An arginine with two things to offer, a backbone open to hydrogen bonding and a long side chain to lean against, lay on a strand of our target, the bacterial large ribosomal subunit protein bL21. The binder was a nanobody, numbered here sequentially along its chain. Every structure and outcome was computed rather than measured, with effects on binding judged from predicted complexes.

The target sequence was: MYAVIRSGGKQYRVSEGDVLRVEKLPAEVGETVQFDDVLMVGSGSEVKIGTPHVEGGSVKAEVLEQDRHRKVEVTKFKRRQGYRRHHGHRQPYTQVKITGISAG

The starting nanobody was: QVQLVETGGGLVQAGGSLRLSCAASGNPSDFIIMGWFRQAPGKQRELVAAIDWDGPEVYADSVKGRFTISRDNTKGSVYLQMNSLKPEDTAVYYCAAWLFLHGYEAEEYWGRGTQVTVSS

Predicted starting complex, target first:
Amino acid sequence: MYAVIRSGGKQYRVSEGDVLRVEKLPAEVGETVQFDDVLMVGSGSEVKIGTPHVEGGSVKAEVLEQDRHRKVEVTKFKRRQGYRRHHGHRQPYTQVKITGISAG
Amino acid sequence: QVQLVETGGGLVQAGGSLRLSCAASGNPSDFIIMGWFRQAPGKQRELVAAIDWDGPEVYADSVKGRFTISRDNTKGSVYLQMNSLKPEDTAVYYCAAWLFLHGYEAEEYWGRGTQVTVSS
């Protein structure tokens, strides 16, 4: 059984037991969260597709890890004269383990 | 960029048949789910039929026994054979597909639609 969920403006195809990173959620490590924005649930020879979501559909997950913001230390120094630095910017994330999928 | 293009719509008399085709343009990829939706004037868009990459099919009750969905995974194409057409099948028919990416992300794609008109 799999579900397609929408969370944080992204869609994810998940199955029970999957461990994945999603857009950051306001939850603590160890907390169970529920995704109610379920777009699709597939099981064997059946698929339910929502318009826009599957009624009664839900996905439960356990929060395994939170992306923690480090305190930014302001350091005034010149690394290179006049150069613009390229800086990779990572999106905040929450790592979850899928614990259950309900088609409603 | 993947784009879906529907073909095969048109005007047909009640009791007739049409075959809709939907092809991905550019670099076709393996879509996990492909399907057809329709929207009649003043109504909400509804699922008509969908097909999983390995063949399981789902149909709306209103079309069961009359419509058949199929796909060609080598072309990234999906087809809808519509038999015993009724005036209430009149709608814009949209192709839809879901691409499942590495790392659990999914993307949905929609065609621009093709008109099917069934006259009495």
């Amino acid at each position: 059984m799999y579900a397609v969920i929408r969370s944080g403006g992204k869609q994810y195809r998940v199955s029970e037991g999957d461990v994945l990173r999603v857009e950051k959620l306001p939850a603590e490590v160890g907390e169970t969260v529920q995704f109610d924005d379920v777009l699709m649930v597939g099981s064997g020879s059946e698929v339910k597709i929502g318009t826009p979501h599957v009624e009664g559909g839900s996905v439960k997950a356990e929060v395994l890890e939170q992306d923690r913001h480090r305190k930014v230390e302001v350091t005034k120094f010149k690394r290179r004269q006049g150069y613009r630095r390229h800086h990779g910017h990572r999106q905040p994330y929450t790592q979850v383990k899928i614990t259950g999928i309900s088609a409603g | 960029q993947v784009q879906l293009v529907e073909t095969g719509g048109g005007l047909v008399q009640a009791g007739g048949s049409l075959r809709l085709s939907c092809a991905a343009s550019g670099n076709p990829s393996d879509f996990i789910i492909m399907g057809w939706f329709r929207q009649a004037p003043g109504k909400q868009r509804e699922l008509v039929a969908a097909i999983d990459w390995d063949g399981p099919e789902v149909y709306a009750d209103s079309v069961k026994g009359r419509f058949t969905i199929s796909r060609d995974n080598t072309k990234g194409s999906v087809y809808l054979q519509m038999n015993s057409l009724k005036p209430e099948d009149t709608a814009v028919y949209y192709c839809a597909a879901w691409l499942f990416l590495h790392g659990y992300e999914a993307e949905e794609y929609w065609g621009r639609g093709t008109q099917v008109t069934v006259s009495s």

That arginine was the target's R13. In the starting model, the binder's CDR3 ran alongside it, with Y104 and A106 pairing backbone to backbone with the target's R13 and Q11. Elsewhere, binder residues I33, in CDR1, and W98, in CDR3, met the target's M40, while CDR2 touched S45 and V47. Each trial made substitutions in the best design so far, which I'll call the parent.

We began in CDR3 with W98F and F100V, and predicted engagement of the target waned sharply. In the parent, W98 had rested on the target's M40 and I49, and F100 on Y2, V4 and R13. The variant could not be placed reliably. Both replacements were smaller and may have left this largely hydrophobic surface poorly covered, though their effects could not be separated.

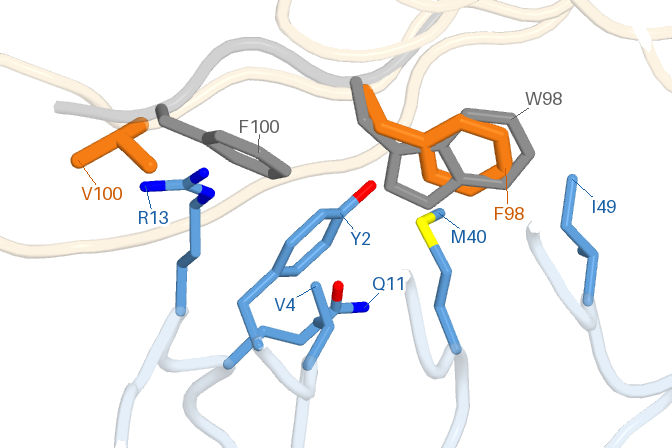
W98F and F100V are laid onto the parent's pose near target Y2, V4, R13, M40 and I49, with old side chains gray, new ones orange and target residues blue. These views use one predicted model apiece and draw its polar contacts as dashes; the discussion ignores those that don't recur across predictions.

With V58K, in CDR2, predicted binding trailed that of the parent. The valine had sat against the target's V47, one small hydrophobic side chain on another. No dependable pose emerged for the lysine, whose length and charge were plausibly a poor match for that neighbor.

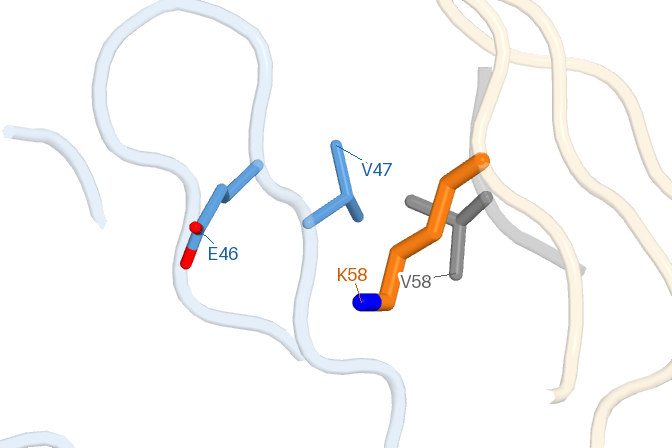
V58K is shown with target E46 and V47.

Consider next E105W with E108I, in CDR3, which tended to worsen predicted binding. E105 had formed a salt bridge with the target's K10 and touched Y12, while E108 had hydrogen bonded to Q11. Neither hydrophobic replacement could supply a carboxylate, but the pose was uncertain and either could have been responsible.

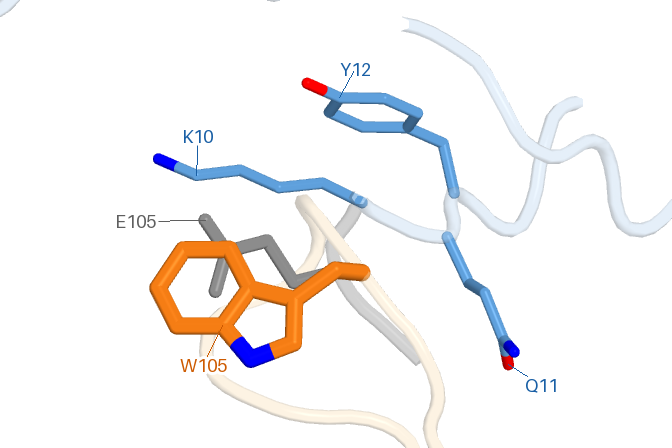
E105W is shown with target K10, Q11 and Y12.

The sequence containing Y104W was predicted to bind far more loosely. Besides its backbone bond to the target's R13, this CDR3 tyrosine had laid its ring against D18 and L20. Tryptophan may have been too bulky there, although the modelling gave no trustworthy arrangement in which to check.

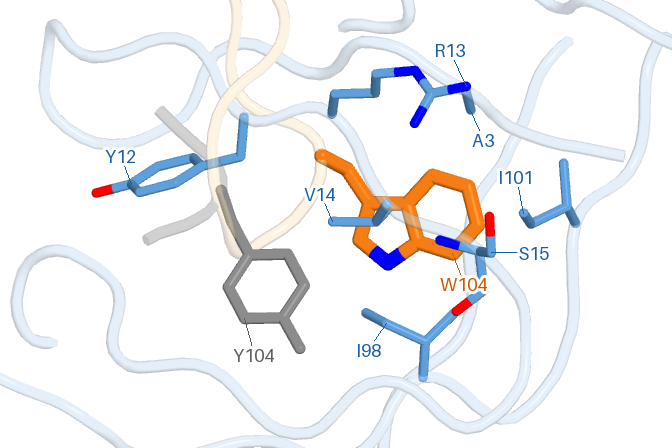
Y104W is laid onto the parent's pose near target Y12, R13, V14 and S15.

Back in CDR2, with V58L, modelled engagement fell steeply. Leucine kept the hydrophobic character that had suited the target's V47, yet the complex was no longer well defined. Taken with the lysine result, this suggested that shape mattered: valine is short and branches next to the backbone, and both replacements reached farther.

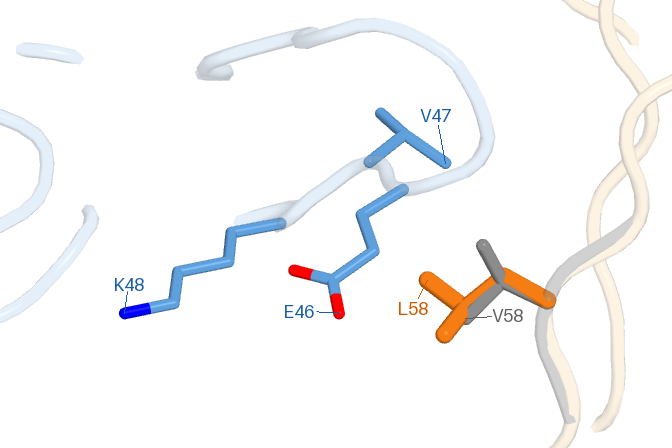
V58L is laid onto the parent's pose beside target E46, V47 and K48.

For W98L with E108S, in CDR3, predicted binding fell far behind the parent's, and no convincing pose was found. Leucine offered less surface than tryptophan to the target's M40 and I49, and serine might not have reached Q11 as glutamate had. Since they came together, neither possibility was tested alone.

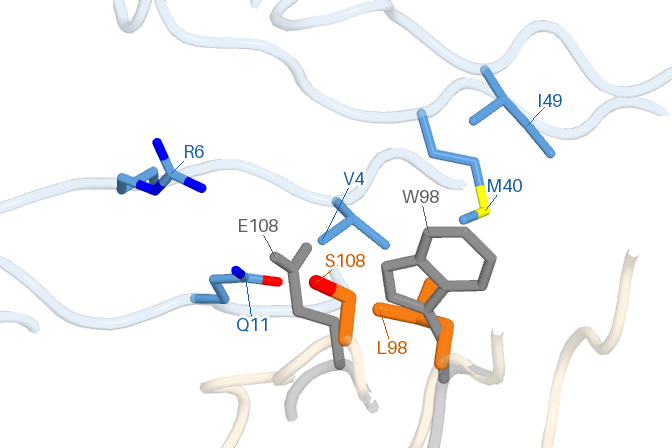
W98L and E108S are laid onto the parent's pose near target R6, Q11, M40 and I49.

Take F100Y, which greatly worsened predicted binding. This CDR3 phenylalanine had nestled against the target's Y2, V4 and R13, and tyrosine added only a hydroxyl. Burying that group without a partner can be costly, but with the variant's placement unresolved, the contacts could not explain so large a loss.

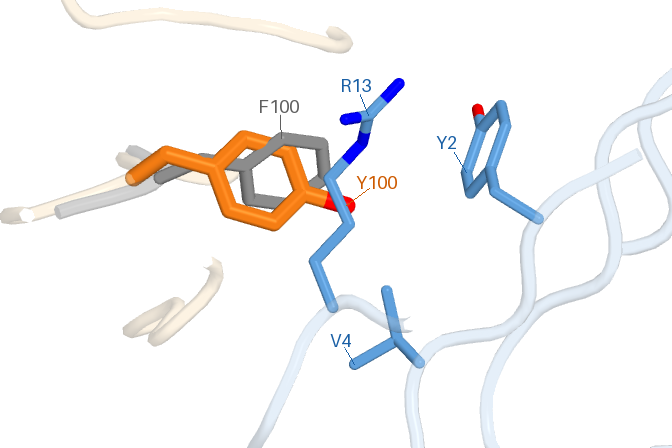
F100Y is laid onto the parent's pose among target Y2, V4 and R13.

The sequence carrying E105N was also expected to bind much more loosely. Asparagine was polar, but shorter than glutamate and uncharged, so it could not reproduce the salt bridge from CDR3 to the target's K10. The model settled on no clear pose. I would infer that this parent benefited from the glutamate's charge or reach.

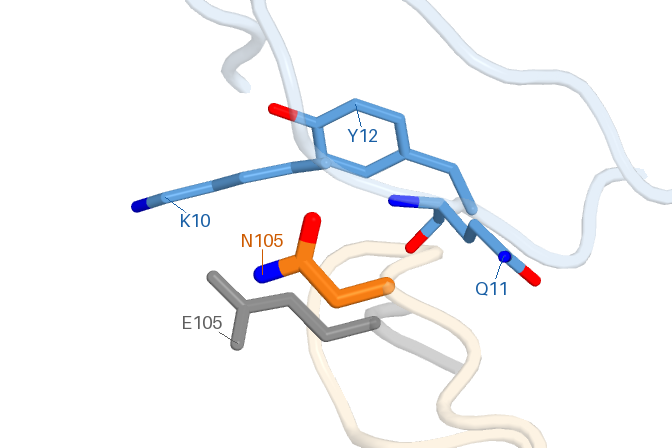
E105N is laid onto the parent's pose beside target K10, Q11 and Y12.

With E105H and A106F together, predicted engagement waned. Histidine, usually neutral, was an unlikely stand-in for the charge facing the target's K10, and phenylalanine put a large ring where a methyl group had met Q11. Either might have disturbed this stretch of CDR3, whose position became doubtful.

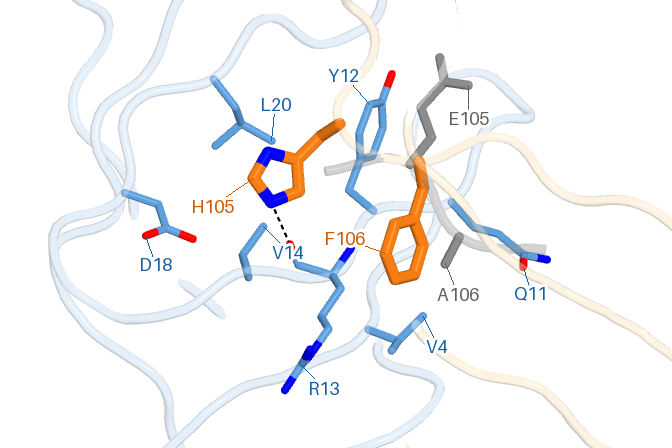
E105H and A106F are shown near target Q11, Y12, R13, D18 and L20.

For P56R with E57L, in CDR2, predicted binding far surpassed that of the parent. Proline had touched only the target's S45. Arginine reached Y2, stretched along the turn from G42 to V47, and hydrogen bonded to the backbone of G44. Where E57 had made no lasting contact, L57 formed backbone hydrogen bonds with S45 and V47.

The surroundings shifted too. The target's Y2 lost the binder's F100 but gained I33 and a hydrogen bond from D52, and the binder's W53 met R13. Removing proline may have freed CDR2 to pair with the target, and removing glutamate may have eased repulsion from its E46. The credit belonged to the pair, and both were carried forward.

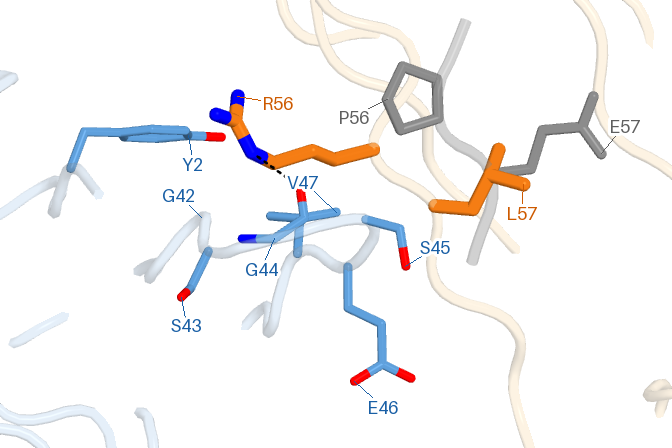
P56R and E57L are shown with target Y2 and the stretch from G42 to V47.

Consider Y104W in this new parent, where it tended to worsen predicted binding. Tryptophan kept the backbone bond to the target's R13, still lay against D18 and L20, and added a hydrogen bond to D18. However, it lost tyrosine's contact with V19, and the binder's I33 moved from Y2 to I49. The extra bond apparently did not make up for a less comfortable fit.

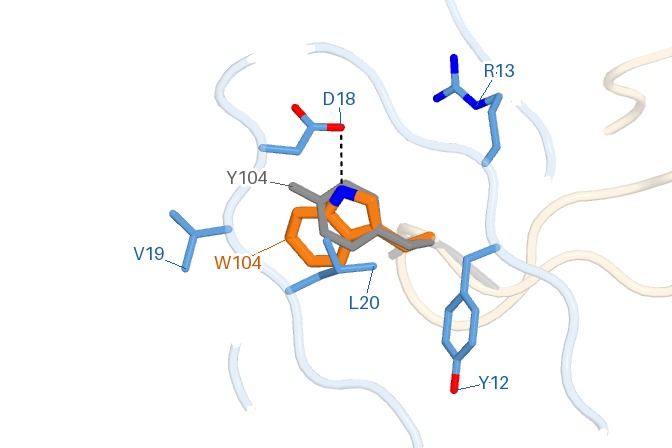
Y104W is shown with target R13, D18, V19 and L20.

The sequence containing R56Q, in CDR2, and Y104K, in CDR3, was predicted to bind far more loosely, and its pose could not be trusted. Glutamine lacked arginine's charge and reach along the target's G42 to V47 turn, while lysine removed the ring beside D18, V19 and L20. Both ends of the interface had changed at once, leaving the cause open.

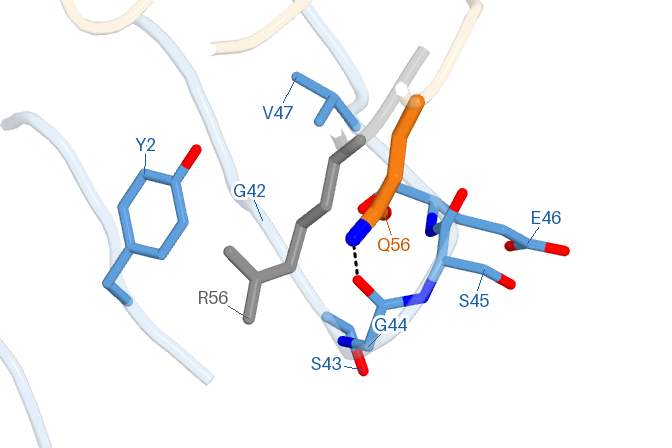
R56Q is shown with target Y2 and residues G42 through V47.

With Y104R alone, computed engagement declined. Arginine preserved the backbone bond to the target's R13, touched L20 and made a salt bridge with D18. But contact with V19 disappeared, and the binder's R56 let go of Y2 and S43. An attractive charge pair was not enough, perhaps because a flexible chain sat less well here than a ring of modest size.

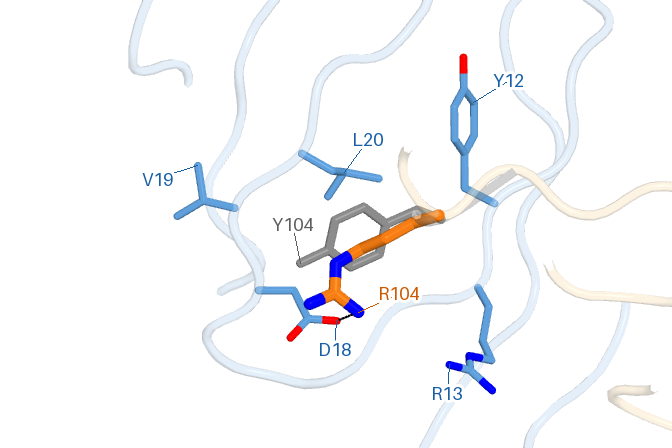
Y104R is shown with target R13, D18, V19 and L20.

For Y104H with A106V, in CDR3, predicted binding surpassed the parent's. Both backbone pairings survived. Histidine hydrogen bonded to the target's D18 and lay against D18 and L20, while valine extended alanine's contact with Q11 to Y12 and R13. The binder's R56 lost touch with Y2, and its E105 with K10.

Histidine gave up V19 just as tryptophan and arginine had, so that loss alone could not explain their results. Its compactness may have helped, or the benefit may have come from valine, which suits an extended strand. The two went forward together.

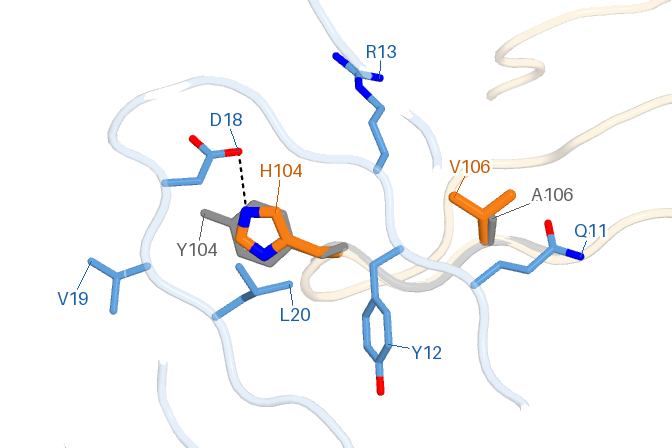
Y104H and A106V are shown with target Q11, Y12, R13, D18 and L20.

Now consider W98M, in CDR3, which tended to improve predicted binding. By this stage tryptophan touched only the target's M40, and methionine reached V4 as well. The binder's D52 closed against Y2 and E105 regained K10, though W53 left Y2 and E108 lost its bonds to R6 and Q11. An unbranched, flexible chain may have fitted the patch better than a rigid ring. Phenylalanine and leucine had been tried only with other substitutions, in an earlier parent, so they made no clean comparison. This variant became the parent.

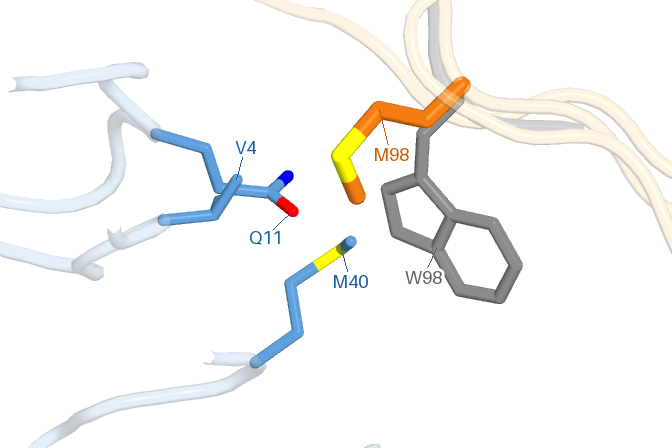
W98M is shown with target V4, Q11 and M40.

The sequence carrying L57K, in CDR2, and V106F, in CDR3, was expected to bind much more loosely, with no credible pose. Both positions had paired with the target's backbone, L57 at S45 and V47, and V106 at Q11. Phenylalanine at 106 had now appeared in two weaker variants, which hinted at crowding, but never on its own.

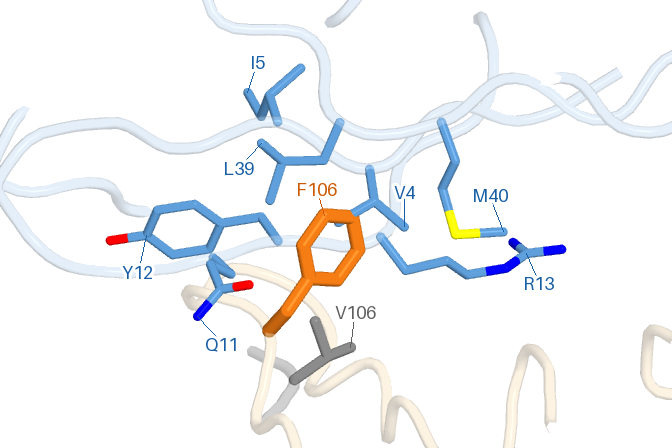
V106F is laid onto the parent's pose near target V4, Q11, Y12, R13 and M40.

With G103D, predicted engagement persisted essentially unchanged. Neither glycine nor aspartate at this CDR3 position made steady contact with the target, which probably explained the tolerance. The binder's E105 picked up the target's Y12 to no evident benefit, and the substitution was not kept.

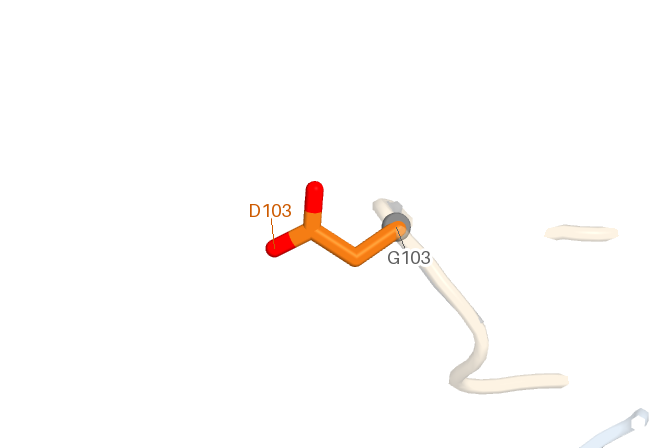
G103D is shown with no target residue close enough to be drawn.

For D52W, in CDR2, with E105V, in CDR3, predicted binding trailed the parent's by a wide margin. D52 had touched and hydrogen bonded to the target's Y2, and E105 had leaned on K10. Tryptophan brought bulk in place of a small hydrogen bond acceptor, and valine removed a charge near the lysine. The variant's docking was too uncertain to tell which mattered more.

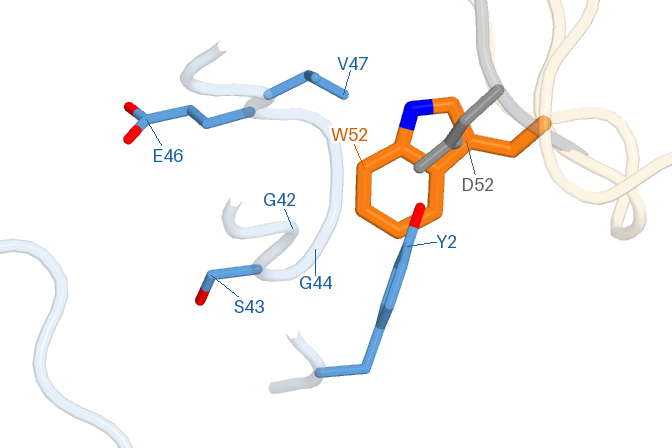
D52W is shown with target Y2, G42, S43, G44, E46 and V47.

The best design overall therefore carried P56R, E57L, W98M, Y104H and A106V. It was predicted to bind far better than the start, with a confidently modelled interface.

Its sequence was: QVQLVETGGGLVQAGGSLRLSCAASGNPSDFIIMGWFRQAPGKQRELVAAIDWDGRLVYADSVKGRFTISRDNTKGSVYLQMNSLKPEDTAVYYCAAMLFLHGHEVEEYWGRGTQVTVSS

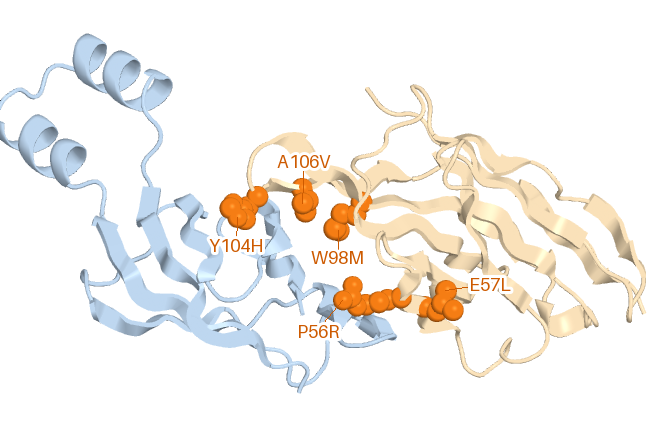
The final complex is shown with the target pale blue, the binder pale orange and the side chains that differ from the start as orange spheres.

So what did this target want? The predictions favored backbone pairing in two places: binder positions 104 and 106 with the target's R13 and Q11, and position 57 with S45 and V47. They favored a long arginine at 56 along the turn, alongside leucine at 57, and a compact polar ring at 104 facing D18 and L20, alongside a small hydrophobic valine at 106. Each pair was supported only as a pair.

Around the target's V4, M40, V47 and I49, the predictions favored well-fitted hydrophobic side chains, with flexible methionine at binder position 98 and short valine at 58, joined in the final model by I33 and the framework's L47. They also favored keeping the binder's F100 against R13, D52 bonded to Y2, and E105 near K10.

The substitutions to avoid, by these predictions, were longer side chains at 58, tyrosine at 100, tryptophan or arginine at 104, and asparagine at 105, with bulky rings at 52 and 106 under suspicion. In these models, a new hydrogen bond or salt bridge did not guarantee a gain, and the fit of the whole side chain appeared to matter more.